# Nanobody swaps against a RelE/ParE family toxin

The nanobody covers a surface made of the target's N-terminal strand and the helices beside it, where hydrophobic side chains lie among acidic and basic ones. The target is a type II toxin-antitoxin system RelE/ParE family toxin from Nitrososphaerota, possibly a single domain of it. All structures and outcomes here come from a structure prediction model, and real binding may differ.

Target sequence: MNEVKGGLKFMRFFGSLQKSDRFYKEIDSIPETVRDNPQIGDRIQYERIPKCYIAVYGIPNLFRVELSRGWRLVYSLTGKQDQKTIYILEIFDHKDYERRFRY

Starting nanobody: QVQLVESGGGLVQTGGSLRLSCAASGRTSSLAAMGWFRQAPGKEREFVSSINLFGGSTFYANSVKGRFTISRDNAKNTVYLQMNSLKAEDTAVYYCAASRFSLDPPEEEEAYAYWGQGTQVTVSS

In silico complex, binder last:
């Protein structure tokens, strides 16, 4: 059975949202979605992953999910086919994402 | 929404046992971790124990290891805390908490989106 974990930065942002907010509800659906389909996100080419990001999180890969209002959520995927761990690392607005990933 | 209701608290003598229950209701299929925190009078709330519901990993605060056991009943959406060898220092209000994510480490209160109202545990000598 696949397992979804949240990084501290993501969890703090998610916890700051009002539960009645449509954006909260959109993000709240992501854990079940990626648990059921771990490769639903766009794979970020290894060469385009920020090097400090690999050092901080120790990740083998990175996937991106586009959300409403230009936001993006990133996660890493490890483990075996039926025992994957999805680690949701961070969530960014458009400006912060371009700064981190130099788009 | 998810609601959490604790039960099983009460008065017990040192060396005794209690079993706390936390029943989850509402949209429970979205929960991935459940756990227990406690707050003694005049102290900050502290982590006691947790279980990741999909992976089954369990965690315990050092002060309760070997004495407390967390377990779950998926059919009833219920998590239990078996508390043995109780000490006066275990006196507190015990709160159930839940998260949509598996947690490791589990001690940060900010990771838990849902909280119960608490149940009093009093250990008398």
């Amino acid at each position: 059975m696949n397992e979804v974990k949240g990084g501290l930065k993501f969890m703090r942002f998610f916890g700051s949202l009002q539960k009645s907010d449509r954006f909260y509800k959109e993000i709240d659906s992501i854990p079940e979605t990626v648990r059921d389909n771990p490769q639903i996100g766009d794979r970020i080419q290894y060469e385009r992953i920020p090097k400090c990001y690999i050092a901080v999180y120790g990740i083998p890969n990175l996937f991106r999910v586009e959300l409403s209002r230009g936001w993006r959520l990133v996660y890493s995927l490890t483990g075996k086919q039926d025992q994957k761990t999805i680690y949701i690392l961070e969530i960014f607005d458009h400006k912060d994402y371009e700064r981190r990933f130099r788009y | 929404q998810v609601q959490l209701v604790e039960s099983g608290g009460g008065l017990v003598q040192t060396g005794g046992s209690l079993r706390l229950s936390c029943a989850a209701s509402g949209r429970t299929s979205s929960l991935a971790a459940m756990g227990w925190f406690r707050q003694a009078p005049g102290k900050e709330r502290e982590f006691v124990s947790s279980i990741n519901l999909f992976g089954g990993s369990t965690f315990y605060a050092n002060s309760v290891k070997g004495r407390f056991t967390i377990s779950r009943d998926n059919a009833k959406n219920t998590v239990y805390l078996q508390m043995n060898s109780l000490k006066a220092e275990d006196t507190a209000v015990y709160y159930c908490a839940a998260s949509r994510f598996s947690l490791d480490p589990p001690e940060e209160e900010e990771a838990y989106a849902y909280w119960g109202q608490g149940t009093q545990v009093t250990v008398s000598s």

Numbering runs sequentially along each chain, without an antibody scheme. Every swap is in the nanobody, and each mutant is compared with the parent sequence, the best design so far.

## S30->Q + P105->N

S30 in CDR1 grazes the toxin's E32, while P105 in CDR3 makes no lasting contact. The mutant comes out ahead in the prediction and becomes the parent sequence.

Q30 only brushes the toxin's D28 and E32, and N105 stays clear of the target. The gains lie elsewhere: the nanobody's G55 backbone and R100 hydrogen-bond to the toxin's E3 and Y24 respectively, and its D104 meets the toxin's K5. Removing proline may let CDR3 settle better, though the swaps are not separated here.

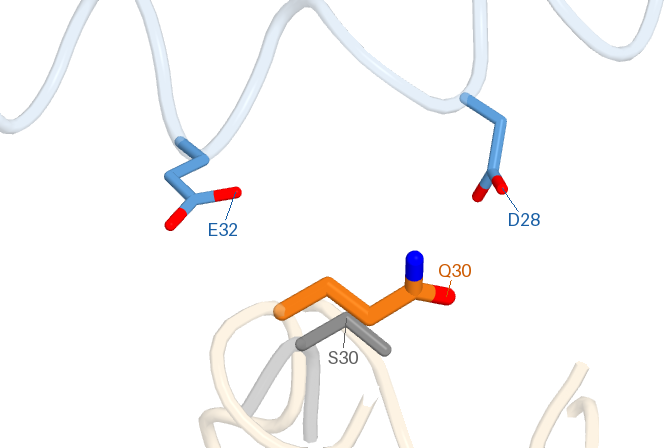
S30->Q near the toxin's D28 and E32, with the old side chain gray, the new one orange and target residues blue. Only one of the repeated predictions is pictured each time, with dashes for its possible hydrogen bonds; the text goes by what most predictions agree on, which may be fewer bonds.

## Q30->Y + F54->E

Q30 lightly touches the toxin's D28 and E32, and F54 in CDR2 rests against its M1 and R35. This pair ranks lower and is dropped.

Y30 leans on the toxin's E32, while E54 trades both of its partners for the toxin's E3. The nanobody's G55 and R100 lose their recently gained hydrogen bonds. Placing one acid beside another is a plausible cost, although tyrosine may contribute.

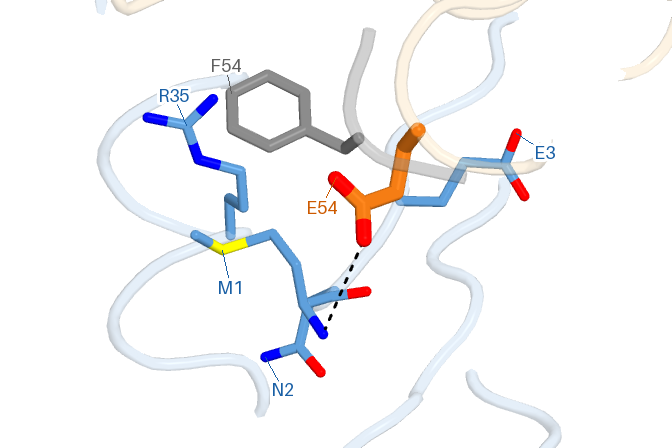
F54->E with the toxin's M1, N2, E3 and R35.

## S102->T

S102 in CDR3 hydrogen-bonds to the toxin's E3, lies against E3 and K5, and pairs backbone to backbone with V4. Threonine falls behind in the prediction, so serine stays.

The model cannot place this mutant with confidence. Threonine keeps the hydroxyl but adds a methyl group, which suggests little spare room along the target strand.

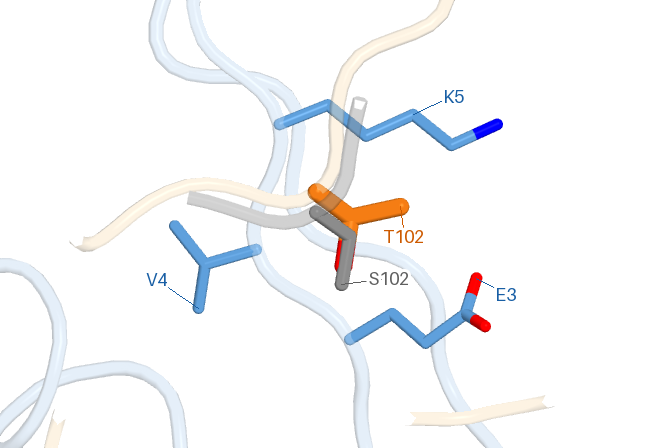
S102->T beside the toxin's E3, V4 and K5.

## E108->L + A113->S

Both positions are in CDR3: E108 has no steady partner, and the A113 backbone hydrogen-bonds to the toxin's K19. The mutant ranks far higher, and both swaps enter the parent sequence.

L108 lies against the toxin's R12, whose long aliphatic stem can suit a leucine. S113 keeps the backbone bond and adds a hydrogen bond to the toxin's Y24, which the nanobody's R100 releases. The nanobody's F101 also reaches the toxin's I88. Either swap, or both, could account for the gain.

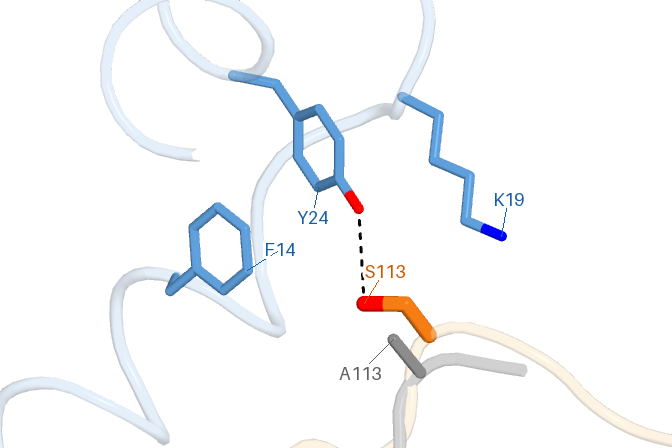
A113->S with the toxin's F14, K19 and Y24.

## N105->D

N105 now just reaches the toxin's L8. Aspartate ranks lower and is not kept.

D105 has no stable contact, and the nanobody's L108 and F101 lose the toxin's R12 and I88 respectively. Another negative charge in an already acidic loop, close to a target leucine, may shift CDR3.

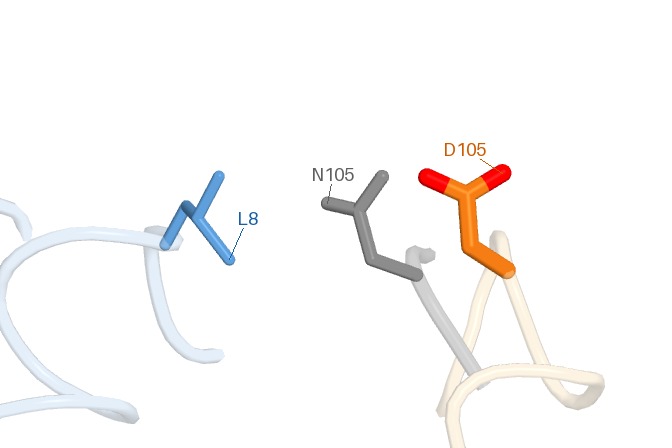
N105->D near the toxin's L8.

## F54->W + L108->F

F54 sits against the toxin's M1, E3 and R35, and L108 against its R12. The prediction puts this mutant far behind, leaving the parent sequence unchanged.

W54 retains the toxin's M1 and R35 but loses E3, while F108 spreads across its L8, M11 and R12. These contacts do not explain so large a drop, but they show that wider coverage need not mean a better fit.

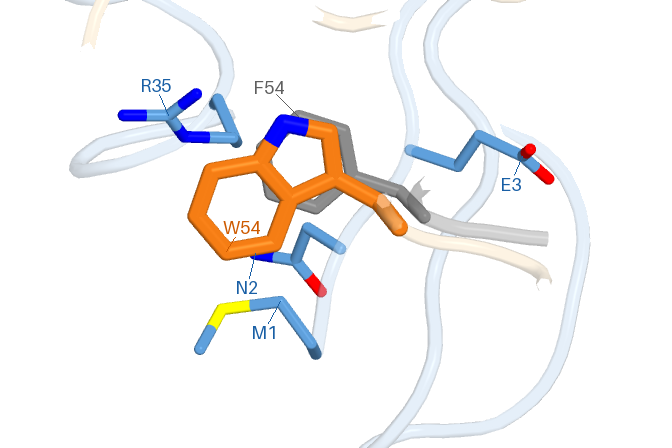
F54->W with the toxin's M1, N2, E3 and R35.

## F101->K + S113->W

F101 in CDR3 nestles among the toxin's V4, G6, F10, M11, F14, P31 and I88, while S113 bonds to its K19 and Y24. The mutant ranks far lower and is discarded.

No reliable pose emerges. Lysine would bury a charge in a hydrophobic pocket, and tryptophan would put a bulky ring in place of a small hydrogen-bonding group. Either could be disruptive.

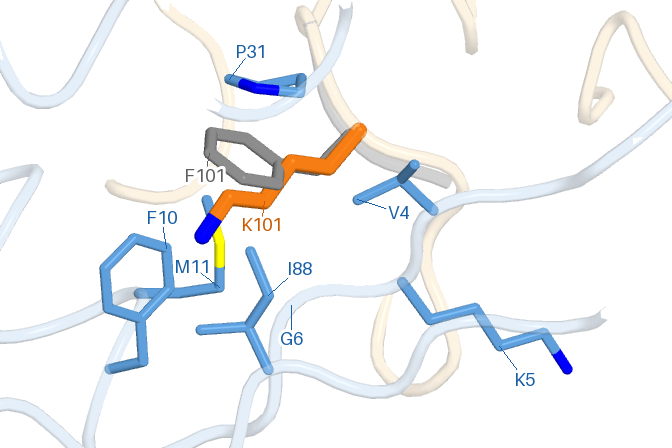
F101->K laid onto the parent's pose, among the toxin's V4, K5, G6, F10, M11, P31 and I88.

## E110->T

E110 in CDR3 skims the toxin's M11 and G15. Threonine comes out ahead in the prediction and joins the parent sequence.

T110 settles against the toxin's G15, although the nanobody's F101 loses touch with the toxin's V4. Glycine leaves the helix surface open, and a short neutral side chain probably fits there more easily than a long acid.

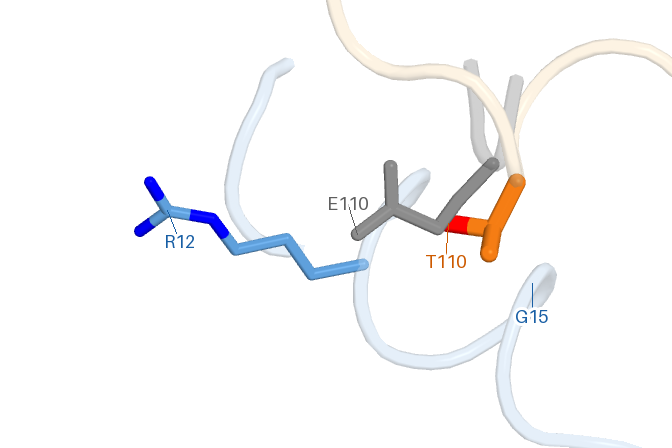
E110->T near the toxin's R12 and G15.

## Q30->S

In the current parent sequence, Q30 lies against the toxin's E32 and hydrogen-bonds to it. Restoring serine ranks about level, and glutamine is retained.

S30 still touches that glutamate but without the hydrogen bond, which therefore seems dispensable. This hints that P105->N supplied the earlier gain, though the background has since changed.

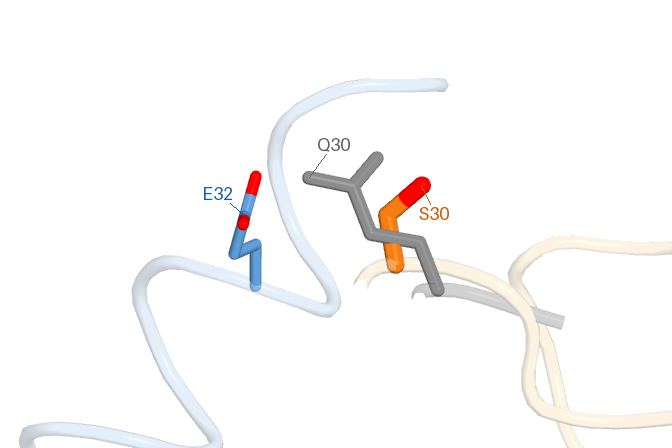
Q30->S beside the toxin's E32.

## N52->D + L103->Y

N52 in CDR2 makes glancing contact with the toxin's E3, and L103 in CDR3 rests on its M11. Together the swaps land far behind in the prediction, and neither is kept.

The model finds no convincing arrangement for the complex. Aspartate may repel the toxin's E3, or tyrosine may crowd its M11.

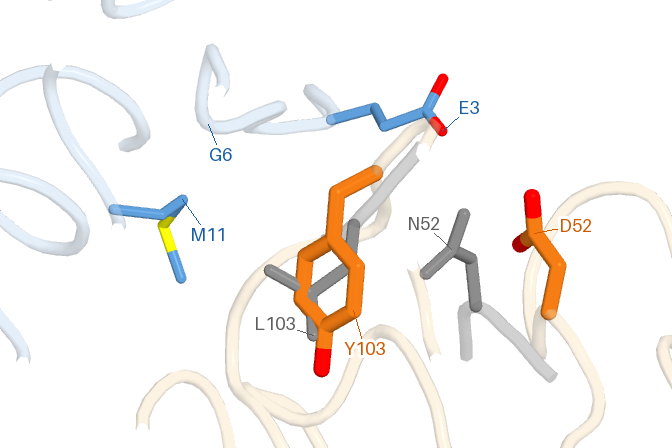
N52->D + L103->Y with the toxin's E3, G6 and M11.

## N105->W + L108->D

N105 now rests on the toxin's L8, and L108 on its M11 and R12. This mutant ranks far lower, so the parent sequence stands.

Neither new residue holds a contact, and the nanobody's S102 loses a backbone bond to the toxin's G6. D108 forms no salt bridge with the toxin's R12, consistent with this spot favoring nonpolar contact, though W105 may share the blame.

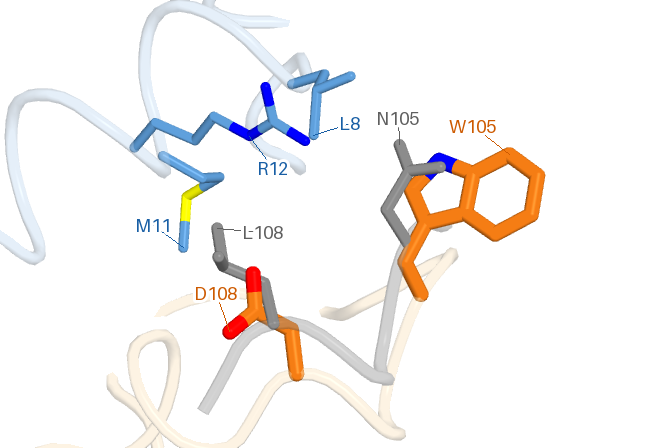
N105->W + L108->D near the toxin's L8, M11 and R12.

## S113->Y

S113 bonds to the toxin's K19 through its backbone and also to Y24. Tyrosine comes out far behind in the prediction and is set aside.

Y113 meets the toxin's F14 but loses both hydrogen bonds. The nanobody's F101 also leaves the toxin's I88, and its S102 no longer pairs with the toxin's G6. The ring is probably too large and displaces the loop.

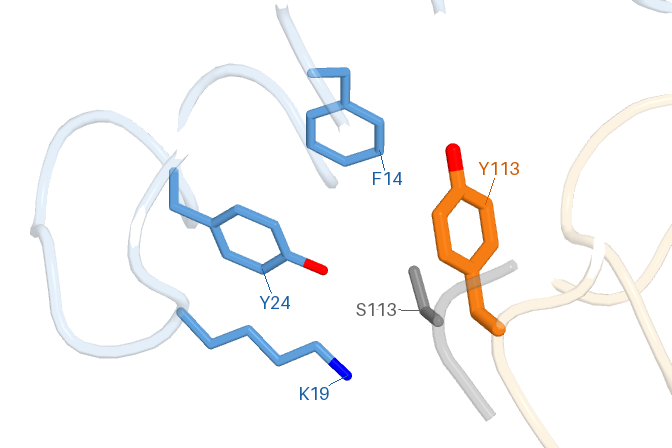
S113->Y with the toxin's F14, K19 and Y24.

## F101->G + L103->M

F101 fills the pocket lined by the toxin's G6, F10, M11, F14, P31 and I88, and L103 adjoins M11. The pair ranks far lower and goes no further.

The predicted placement is unreliable. Glycine would empty the pocket and loosen the loop, making it the likelier cause than the milder change to methionine, though this is not isolated.

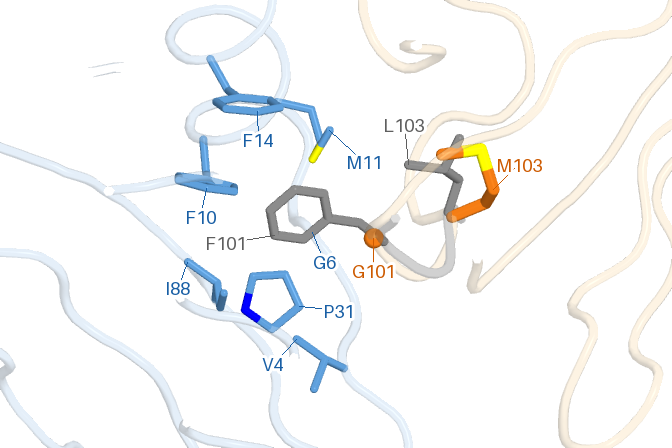
F101->G + L103->M laid onto the parent's pose, with the toxin's V4, G6, F10, M11, F14, P31 and I88.

## S102->Q

S102 hydrogen-bonds to the toxin's E3, touches K5, and pairs with the backbone of both V4 and G6. The prediction places glutamine far behind, and serine remains.

Q102 preserves all of these contacts, but others suffer: the nanobody's F54, G55 and F101 lose the toxin's R35, E3 and I88 respectively. The longer side chain seems to fit only by nudging neighboring residues out of place.

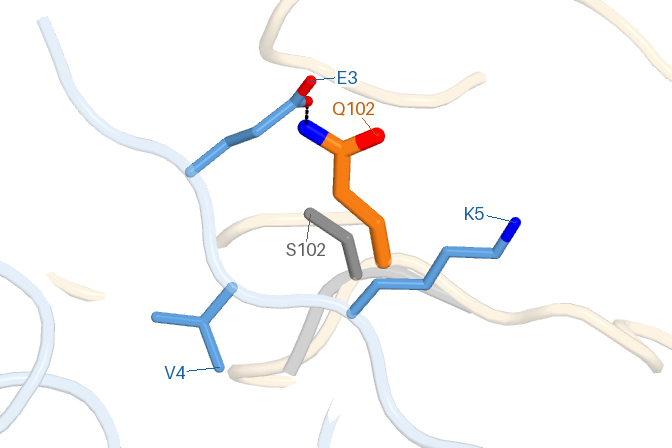
S102->Q beside the toxin's E3, V4 and K5.

## L103->K

L103 lies against the toxin's M11. With lysine the design ranks lower, so leucine is kept.

K103 hardly reaches that methionine, and the nanobody's F101 loses the toxin's G6. A flexible, charged side chain probably covers this nonpolar patch less well.

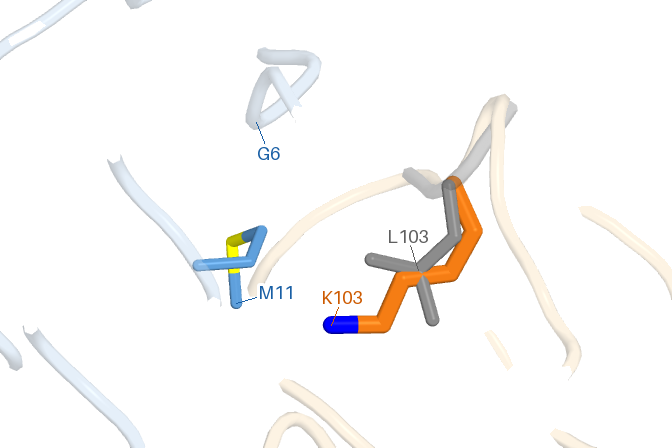
L103->K near the toxin's G6 and M11.

## F54->G + F101->Y

F54 covers the toxin's M1, E3 and R35, while F101 occupies the hydrophobic pocket. The mutant comes out behind in the prediction and is not carried forward.

G54 makes no lasting contact, and the neighboring G55 loses its bond to the toxin's E3. Y101 stays in the pocket, gaining the toxin's V4 and losing I88. The missing CDR2 ring could explain the drop, so the cost of tyrosine is uncertain.

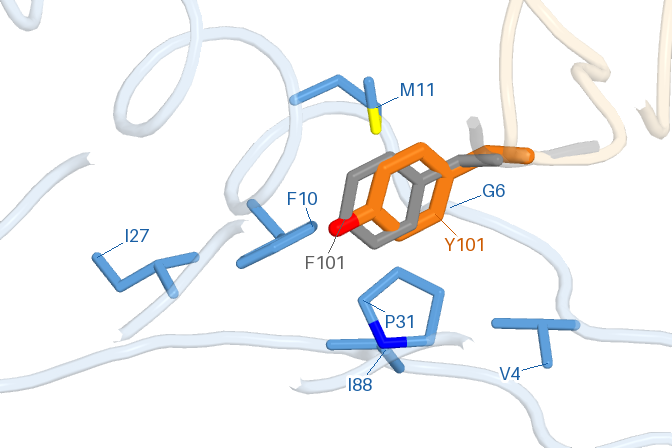
F101->Y among the toxin's V4, G6, F10, M11, I27, P31 and I88.

## F54->S

F54, which touches the toxin's M1, E3 and R35, changes alone here. Serine ranks far lower, and the parent sequence keeps phenylalanine.

S54 reaches only the toxin's E3, and the nanobody's G55 and S102 lose backbone bonds to the target strand. The ring appears to brace the nanobody against the toxin's N-terminus. The contacts leave it unclear why the glycine-containing pair suffers less.

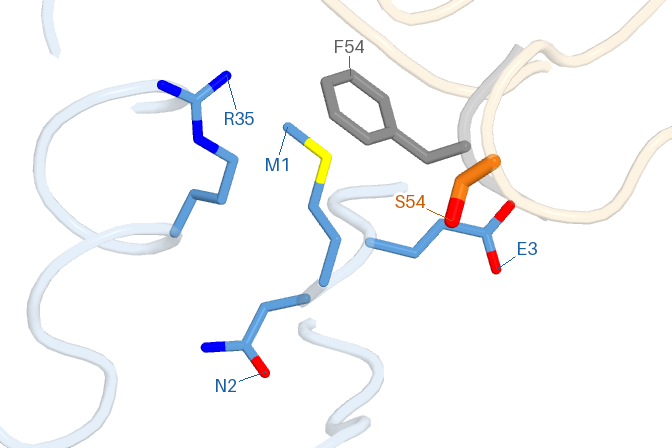
F54->S with the toxin's M1, N2, E3 and R35.

## S102->W + N105->W

S102 runs along the toxin's strand from E3 to G6, and N105 touches its L8. The two tryptophans fall far behind in the prediction and are dropped.

W102 keeps the backbone pairing but loses the toxin's E3, while W105 still touches its L8. The nanobody's F54, G55 and F101 lose the same contacts as with Q102, which points to crowding at position 102 without clearing W105.

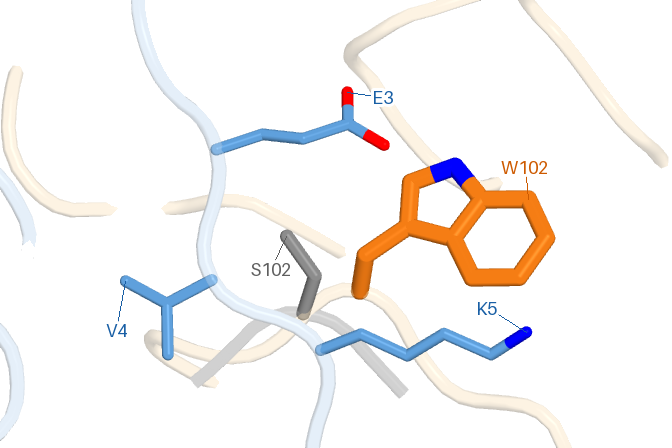
S102->W beside the toxin's E3, V4 and K5.

## T110->D + S113->D

T110 sits on the toxin's G15, and S113 bonds to its K19 and Y24. This mutant ranks far lower, and the parent sequence is unchanged.

D110 forms a salt bridge with the toxin's R12, but D113 only grazes its K19 and makes neither hydrogen bond. The nanobody's R100 also loses its bond to the toxin's D28 backbone. One new charge pair apparently cannot replace the close fit of the small neutral residues.

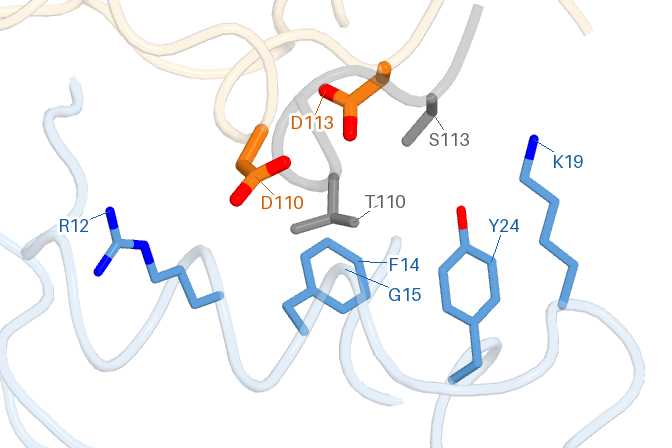
T110->D + S113->D with the toxin's R12, F14, G15, K19 and Y24.

## The resulting design

The best design carries S30->Q + P105->N + E108->L + E110->T + A113->S. It ranks far higher than the start, and its interface is predicted with confidence.

Final nanobody: QVQLVESGGGLVQTGGSLRLSCAASGRTSQLAAMGWFRQAPGKEREFVSSINLFGGSTFYANSVKGRFTISRDNAKNTVYLQMNSLKAEDTAVYYCAASRFSLDNPELETAYSYWGQGTQVTVSS

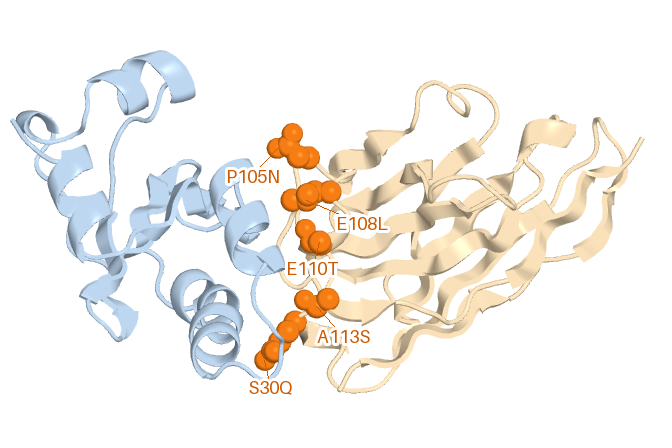
The whole final complex, with the target pale blue, the nanobody pale orange and side chains that differ from the start as orange spheres.

## What the predictions favor

The predictions favor a CDR3 that sets F101 into the toxin's pocket around F10, M11, F14, P31 and I88, with a small S102 pairing along the toxin's V4 and G6. In CDR2, they favor F54 against the toxin's M1, E3 and R35. The nanobody's R100 forms salt bridges with the toxin's D28 and E32, and its D104 with the toxin's K5, but neither position is tested by a swap.

Around this core, the preferred nanobody residues are leucines at 103 and 108 against the toxin's M11 and R12, neutral asparagine at 105, threonine at 110 over the toxin's G15, and serine at 113 by the toxin's K19 and Y24. Position 30 accepts glutamine or serine.

The predictions argue against enlarging nanobody positions 102 or 113 beyond serine, removing the ring at 54 or 101, and putting a charge at 103 or 105. Mutants with acids at 108, 110 or 113 also rank lower, despite basic target residues nearby, though the evidence at 108 and 113 comes only from paired swaps.